# Substitutions in a nanobody against a DUF4265 protein

The target is a DUF4265 domain-containing protein from Bacteroidota.

Target sequence: MEKQEVKIWVYDKREKSTTTFYVEQLSENKFRMTDNDLFNCRLTKGTEFETRINNDGHHEIIKIIKESDFITRRFFLSPQYKESDYRVLGDELMNRGGFWQVDFGGIATVNIPKNFEFDVDQVMKELDLNLTEIID

Starting nanobody, numbered sequentially along the chain: EVQLVESGGGLVQPGGSLTLSCAASGFTFSSSIMAWYRQAPGKKRELVAGVKSNGNAFYMDSVKGRFTISRDNAKNSVYLQMNSLRAEDTAVYYCAAYTRTIDPPGAAYWGQGTLVTVSS

Folding the sequences together gives this model.
Amino acid sequence: MEKQEVKIWVYDKREKSTTTFYVEQLSENKFRMTDNDLFNCRLTKGTEFETRINNDGHHEIIKIIKESDFITRRFFLSPQYKESDYRVLGDELMNRGGFWQVDFGGIATVNIPKNFEFDVDQVMKELDLNLTEIID
Amino acid sequence: EVQLVESGGGLVQPGGSLTLSCAASGFTFSSSIMAWYRQAPGKKRELVAGVKSNGNAFYMDSVKGRFTISRDNAKNSVYLQMNSLRAEDTAVYYCAAYTRTIDPPGAAYWGQGTLVTVSS
């Protein structure tokens, strides 16, 4: 299957704003997330969704067609930890086959394949990182 | 220019209450994630509570049941209601903003802080 990352303009009715998403195109109106959206917690890496084109020529998401194959968790990163402290966690996760994304220098999203064991909590303990999880 | 201005700090007795306020400008508030952090003398800054654009709130364990974060998108303001205050809640409290519409992206924006002192 050919990977094709495309840029689409997505309007969110709740936020009354349009922004760009970088997604894998599956068909004319179906896409798969290649990273995680911080502001819409259902749009995580691997999530597939369908759109329609609105009157301004922008996409509007009309439904989620497939939930992500990843287990996804989010954490606030404390400002007192150095970037190098976070990077160790991120590198450890990536080395074990997961995905790591940091937004705004303070919010981390981790994606773990559902068929792969990775204990994020144990790794954080080993690294002496006490991070608050963002649920929902 | 992003601005976050905290108010409502002060001296209070253990078991007392305070309401902190944060007035925001310079970004699209209604699409933001807003948070309160605190820093006690000699300690690391820590998350206290946060609220997503949809109103869903989350809290550090030590403040659950005592503190309530809320937002008023019409007034571009976020609030922290602090009840049953304890000496260990003494800290400078900071408002923080995370939003897709702030330029440059990739950093949290911080207020100047407001001091809360809980002392008998």
């Amino acid at each position: 299957m050919e990977k094709q990352e495309v840029k689409i303009w997505v309007y969110d009715k709740r936020e009354k704003s349009t922004t760009t998403f970088y997604v894998e195109q599956l068909s004319e109106n179906k896409f798969r997330m290649t990273d995680n959206d911080l502001f819409n917690c259902r749009l995580t890496k691997g999530t597939e969704f369908e759109t329609r084109i609105n009157n301004d020529g922008h996409h509007e998401i009309i439904k989620i067609i497939k939930e992500s194959d990843f287990i996804t968790r989010r954490f606030f990163l404390s400002p007192q930890y150095k970037e190098s402290d976070y990077r160790v966690l991120g590198d450890e996760l990536m080395n074990r086959g997961g995905f790591w994304q940091v937004d705004f220098g303070g919010i981390a999203t981790v994606n773990i394949p559902k068929n792969f064991e990775f204990d994020v909590d144990q790794v954080m303990k080993e690294l002496d990182l006490n991070l608050t999880e963002i649920i929902d | 220019e992003v601005q976050l201005v905290e108010s409502g700090g002060g001296l209070v007795q253990p078991g007392g209450s305070l309401t902190l306020s944060c007035a925001a400008s310079g970004f699209t508030f209604s699409s933001s994630i807003m948070a309160w952090y605190r820093q006690a003398p000699g300690k690391k800054r820590e998350l206290v509570a946060g609220v997503k654009s949809n109103g869903n709130a989350f809290y550090m364990d030590s403040v659950k049941g005592r503190f309530t974060i809320s937002r008023d998108n019409a007034k571009n303001s976020v609030y922290l209601q602090m009840n049953s205050l304890r000496a260990e809640d003494t800290a400078v409290y900071y408002c923080a903003a995370y939003t897709r519409t702030i330029d440059p992206p990739g950093a949290a924006y911080w207020g100047q802080g407001t001091l809360v002192t809980v002392s008998s």

Every structure and every effect on binding described here comes from computation, not from experiment.

## 1. Arg100Phe

Arg100Phe likely disfavors complex formation, according to the prediction. In the starting design, our initial reference, Arg100 of the binder's CDR3 loop forms a salt bridge with target Asp37 and rests against target Thr19 and Phe39. The mutant cannot be placed reliably on the target. An aromatic ring might suit Phe39, but it cannot replace the positive charge facing Asp37.

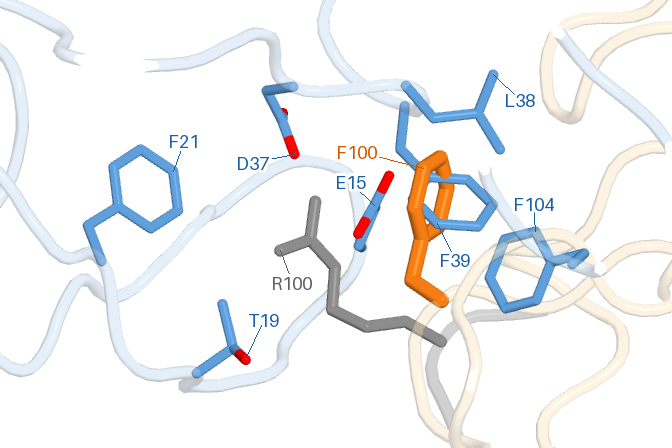
Arg100Phe overlaid on the reference pose, with the old side chain gray, the new one orange and target residues, including Thr19, Asp37 and Phe39, blue. Only one of the repeated predictions is pictured each time, with dashes for its possible hydrogen bonds; the description keeps to bonds found in a majority of the models.

## 2. Arg100Ile

Arg100Ile seems to hurt predicted binding. Isoleucine is short, branched and uncharged, and again no dependable binding mode emerges. Hydrophobic packing alone appears to be a poor exchange for arginine's salt bridge.

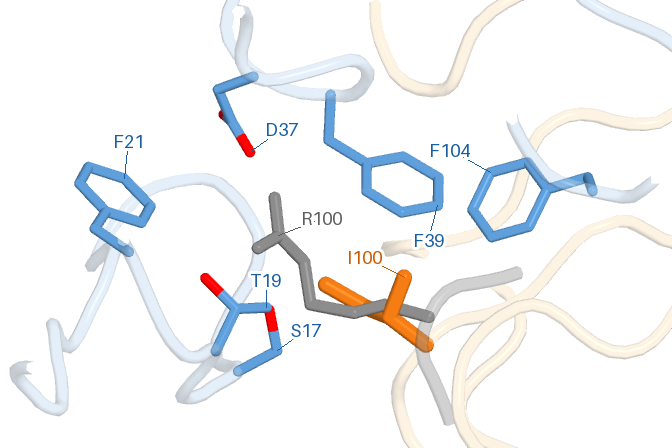
Arg100Ile near target Thr19, Asp37 and Phe39.

## 3. Ala108Asp

In a word, the prediction for Ala108Asp is worse. In the reference, CDR3 Ala108 shares a main-chain hydrogen bond with target Phe104, while the mutant's position is uncertain. Aspartate could form the same bond, so the cost may come from putting a carboxylate beside a nonpolar ring.

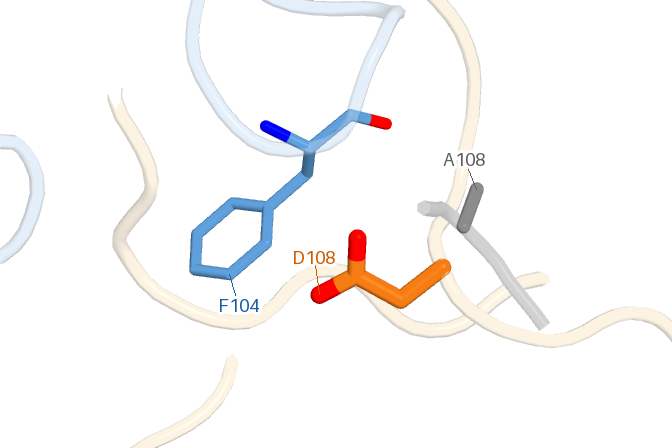
Ala108Asp overlaid on the reference pose, beside target Phe104.

## 4. Arg100Gln and Gly106Glu

If the binder acquires Arg100Gln and Gly106Glu, the complex is expected to be less stable. Glutamine is polar but cannot form a salt bridge with target Asp37. Glutamate adds bulk and charge where CDR3 Gly106 only grazes target Phe104 and Gly105. The modelled arrangement is unreliable, and either substitution could be responsible.

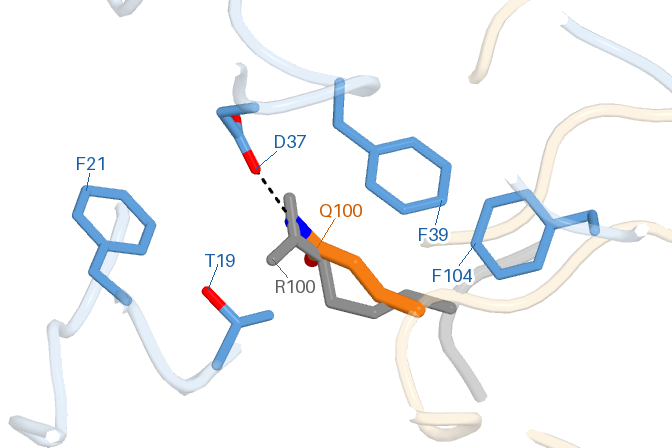
Arg100Gln with target Thr19, Asp37 and Phe39.

## 5. Ile33Tyr

Evaluated computationally, Ile33Tyr hurts binding. Ile33, in CDR1, makes a hydrophobic contact with target Leu38. The mutant has no well-defined placement, perhaps because a larger ring with a polar tip fits this spot poorly.

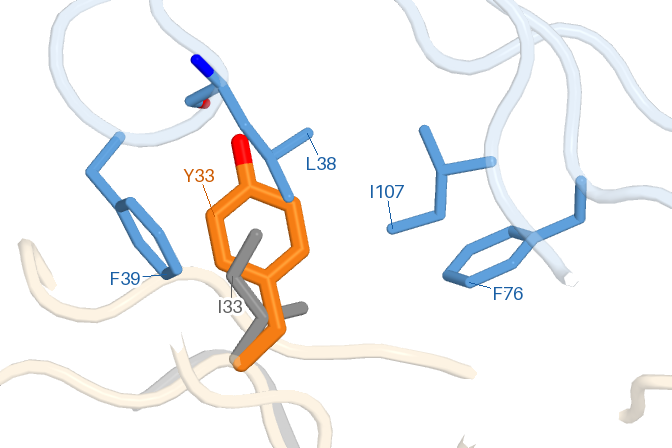
Ile33Tyr overlaid on the reference pose, among target Leu38, Phe39, Phe76 and Ile107.

## 6. Ser53Ile

Where Ser53Ile is made, predicted affinity slips. Ser53, in CDR2, only brushes target Arg14, and the mutant's contacts cannot be assigned, so the contacts explain little. A bulky nonpolar group may be awkward at this polar edge.

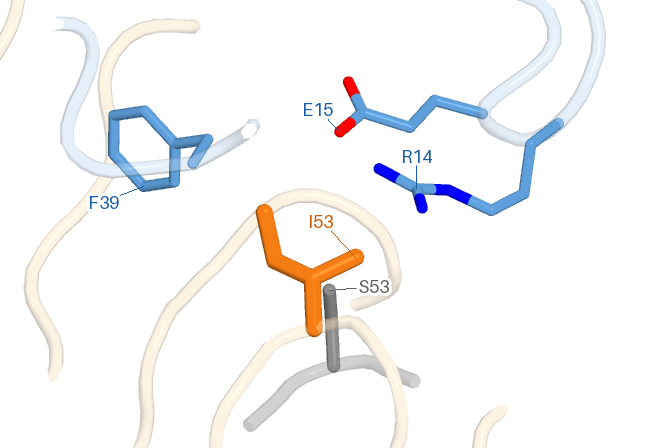
Ser53Ile near target Arg14, Glu15 and Phe39.

## 7. Ser53Gly

Ser53Gly is predicted to leave complex formation essentially unaffected. Glycine gives up serine's marginal contact with target Arg14 and makes no lasting one of its own. This suggests that the hydroxyl contributes little, and that isoleucine's penalty comes from what it adds. The reference keeps serine.

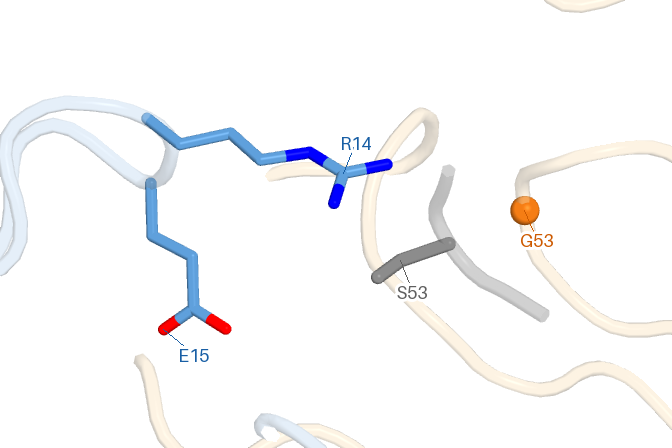
Ser53Gly beside target Arg14 and Glu15.

## 8. Phe58His

Phe58His seems to help predicted binding greatly. CDR2 Phe58 lies against target Phe76 and Ile134. Histidine retains both contacts, reaches target Ile135 and hydrogen-bonds to the backbone of target Glu133. Its advantage is probably that a flat ring with polar nitrogens can serve both hydrophobic side chains and exposed backbone.

Elsewhere, binder Ile33 now meets target Ile107, binder Lys44 meets target Pro79, and binder Arg45 forms a main-chain hydrogen bond with target Gln80. This mutant becomes the reference.

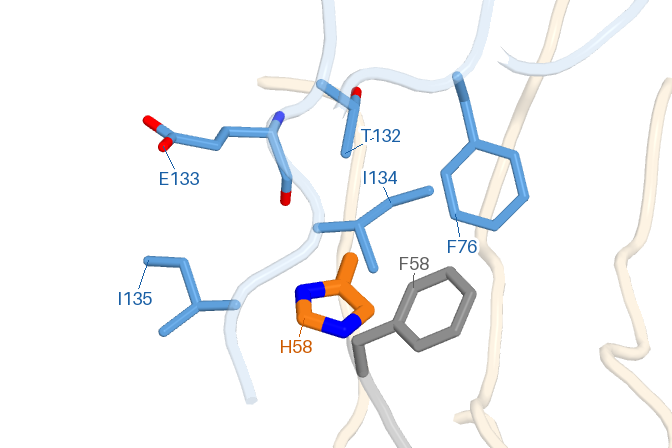
Phe58His with target Phe76, Glu133, Ile134 and Ile135.

## 9. Tyr98Leu

Summed up briefly, the prediction for Tyr98Leu is far worse. In the reference, CDR3 Tyr98 covers target Phe104, Gly106 and Ile107. With leucine, no trustworthy complex is found. Leucine is also hydrophobic, so the patch probably needs the reach and broad face of a ring.

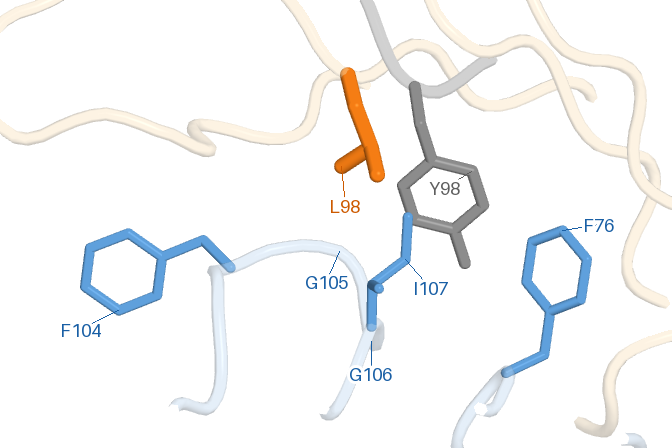
Tyr98Leu among target Phe76, Phe104, Gly106 and Ile107.

## 10. Ser53Lys and Tyr98Ala

Assuming the binder acquires Ser53Lys and Tyr98Ala, the modelled complex is far less stable. The binder sits differently on the target. Its Lys53 finds no steady partner where serine grazed target Arg14, and its Ala98 touches target Gly105 instead of the patch tyrosine covered. Losing the ring is a plausible cause, given Tyr98Leu, but this pair does not separate the two effects.

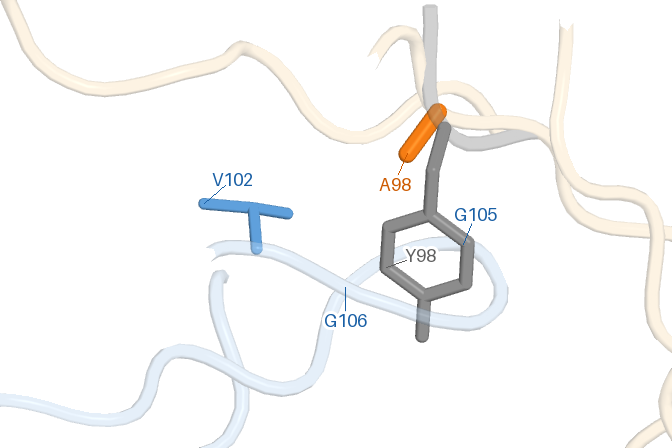
Tyr98Ala with the reference binder overlaid on the new pose, near target Val102, Gly105 and Gly106.

## 11. Tyr98Ala and Ala108Asp

When binding is computed for Tyr98Ala with Ala108Asp, the pair hurts it severely. Both original residues adjoin target Phe104, tyrosine closely and alanine only faintly in this reference. The mutant's geometry is unresolved. Removing a ring and adding a charge could each disturb this nonpolar patch.

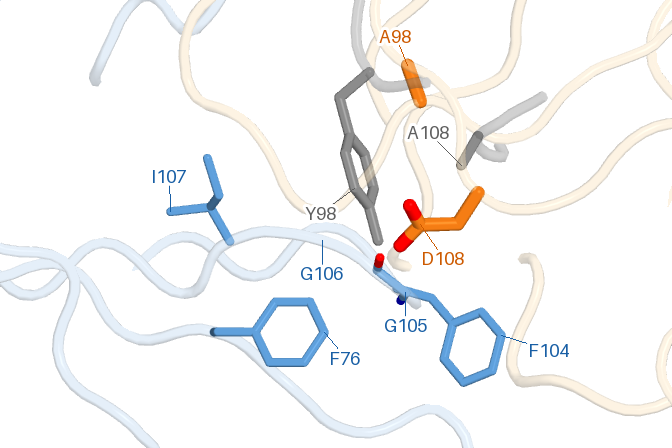
Tyr98Ala and Ala108Asp with target Phe76, Phe104 and Ile107.

## 12. His58Lys and Ala108Ser

Where His58Lys and Ala108Ser are made together, predicted affinity falls sharply. No reliable placement remains. Flexible lysine may fail to reproduce histidine's packing against target Phe76, Ile134 and Ile135, or its bond to the Glu133 backbone. Serine also adds polarity near target Phe104, so neither substitution can be blamed alone.

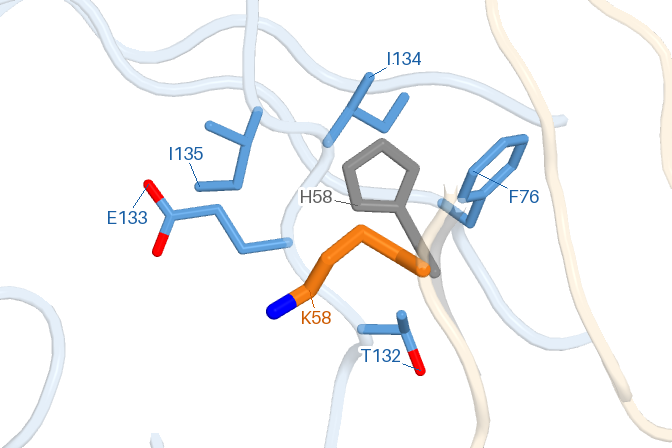
His58Lys near target Phe76, Glu133, Ile134 and Ile135.

## 13. Arg100Lys

Arg100Lys is expected to disfavor complex formation. In the current reference, binder Arg100 forms salt bridges with target Asp12, Glu15 and Asp37. Lysine keeps the packing against target Thr19 and Phe39 but pairs only with Asp37. A new hydrogen bond from binder Tyr37 to the backbone of target Leu77 does not make up the difference. Charge alone seems insufficient: arginine's broad guanidinium group probably spans this acidic cluster better.

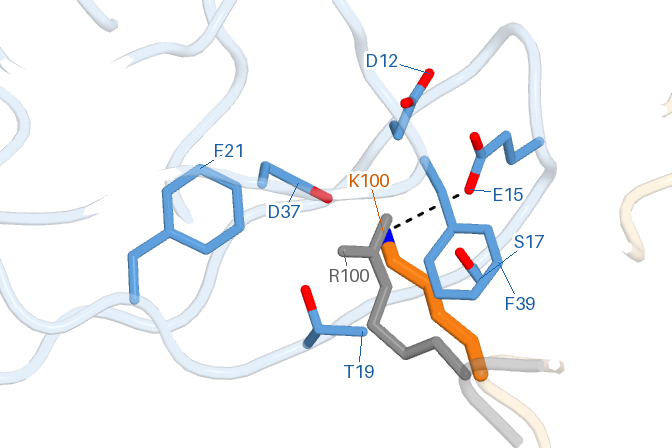
Arg100Lys with target Asp12, Glu15, Thr19, Asp37 and Phe39.

## 14. Thr99Val

Thr99Val appears to help binding in the model. CDR3 Thr99 skims target Phe39 and Phe104, and valine skims only Phe39, so direct contacts do not explain the gain. Farther along the loop, however, the backbone of binder Ile102 gains hydrogen bonding to target Thr20, as does binder Asp103. Swapping a hydroxyl for a methyl may favor a loop shape that pairs with this target strand. The mutant, which also carries His58, becomes the reference.

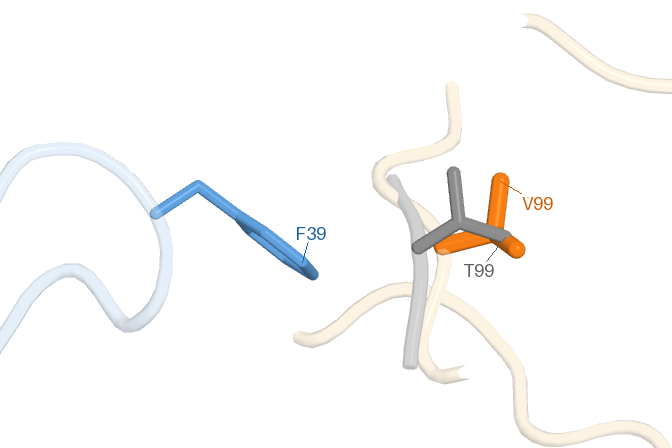
Thr99Val beside target Phe39.

## 15. Val51Ile and Lys52Ile

In a word, the computed result for Val51Ile with Lys52Ile is better. In CDR2, Val51 has no persistent target contact, whereas Ile51 just reaches target Phe76. Ile52 keeps lysine's packing against target Ile134 but loses its salt bridge to target Asp136. Binder Arg45 also gains contact with target Pro79, while binder Pro105 loses contact with target Asp103.

A better hydrophobic fit may outweigh the lost charge pair, though neither substitution is tested alone. Both are carried forward.

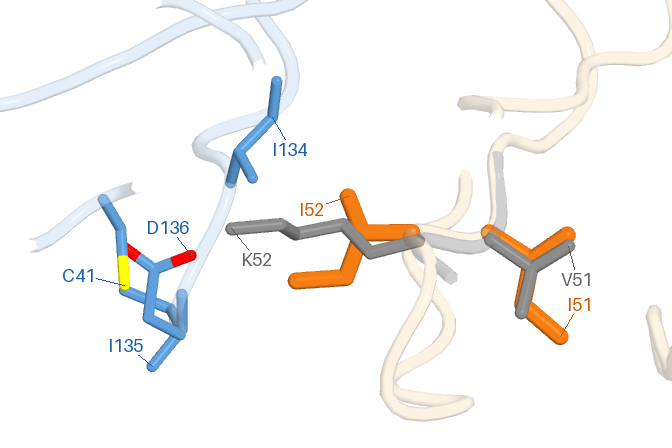
Val51Ile and Lys52Ile near target Ile134, Ile135 and Asp136.

## What this target wants from a binder

The best design combines Val51Ile, Lys52Ile, Phe58His and Thr99Val. Its predicted binding is far better than that of the start, and its interface is modelled with confidence.

Final sequence: EVQLVESGGGLVQPGGSLTLSCAASGFTFSSSIMAWYRQAPGKKRELVAGIISNGNAHYMDSVKGRFTISRDNAKNSVYLQMNSLRAEDTAVYYCAAYVRTIDPPGAAYWGQGTLVTVSS

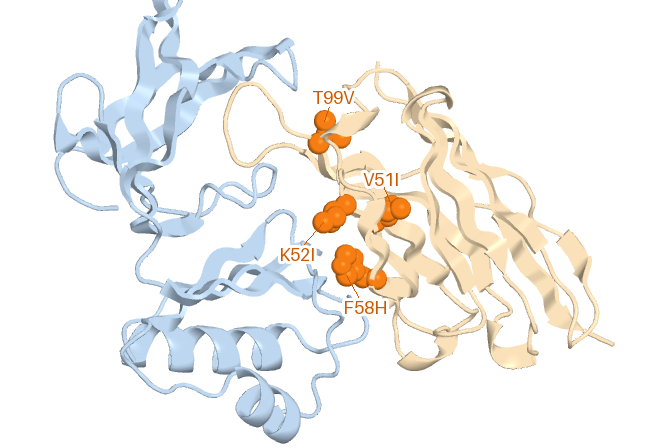
The whole final complex, with the target pale blue, the binder pale orange and side chains that differ from the start as orange spheres.

The predictions favor three main anchors on the binder: histidine at 58, to pack against target Phe76 and Ile134 while bonding to nearby backbone; tyrosine at 98, to cover target Phe104 and Ile107; and arginine at 100, to engage target Glu15 and Asp37.

Around these, they favor aliphatic side chains on the binder: Ile33 against target Leu38, the Ile51 and Ile52 pair in CDR2, and Val99, which may help CDR3 meet target Thr20. Framework residues Tyr37 and Lys44 to Leu47 also contact the target around Pro79, although no mutant tests them.

The predictions argue against replacing binder Arg100, even with lysine, and against shrinking Tyr98. They also disfavor tyrosine at binder position 33, isoleucine at 53 and aspartate at 108.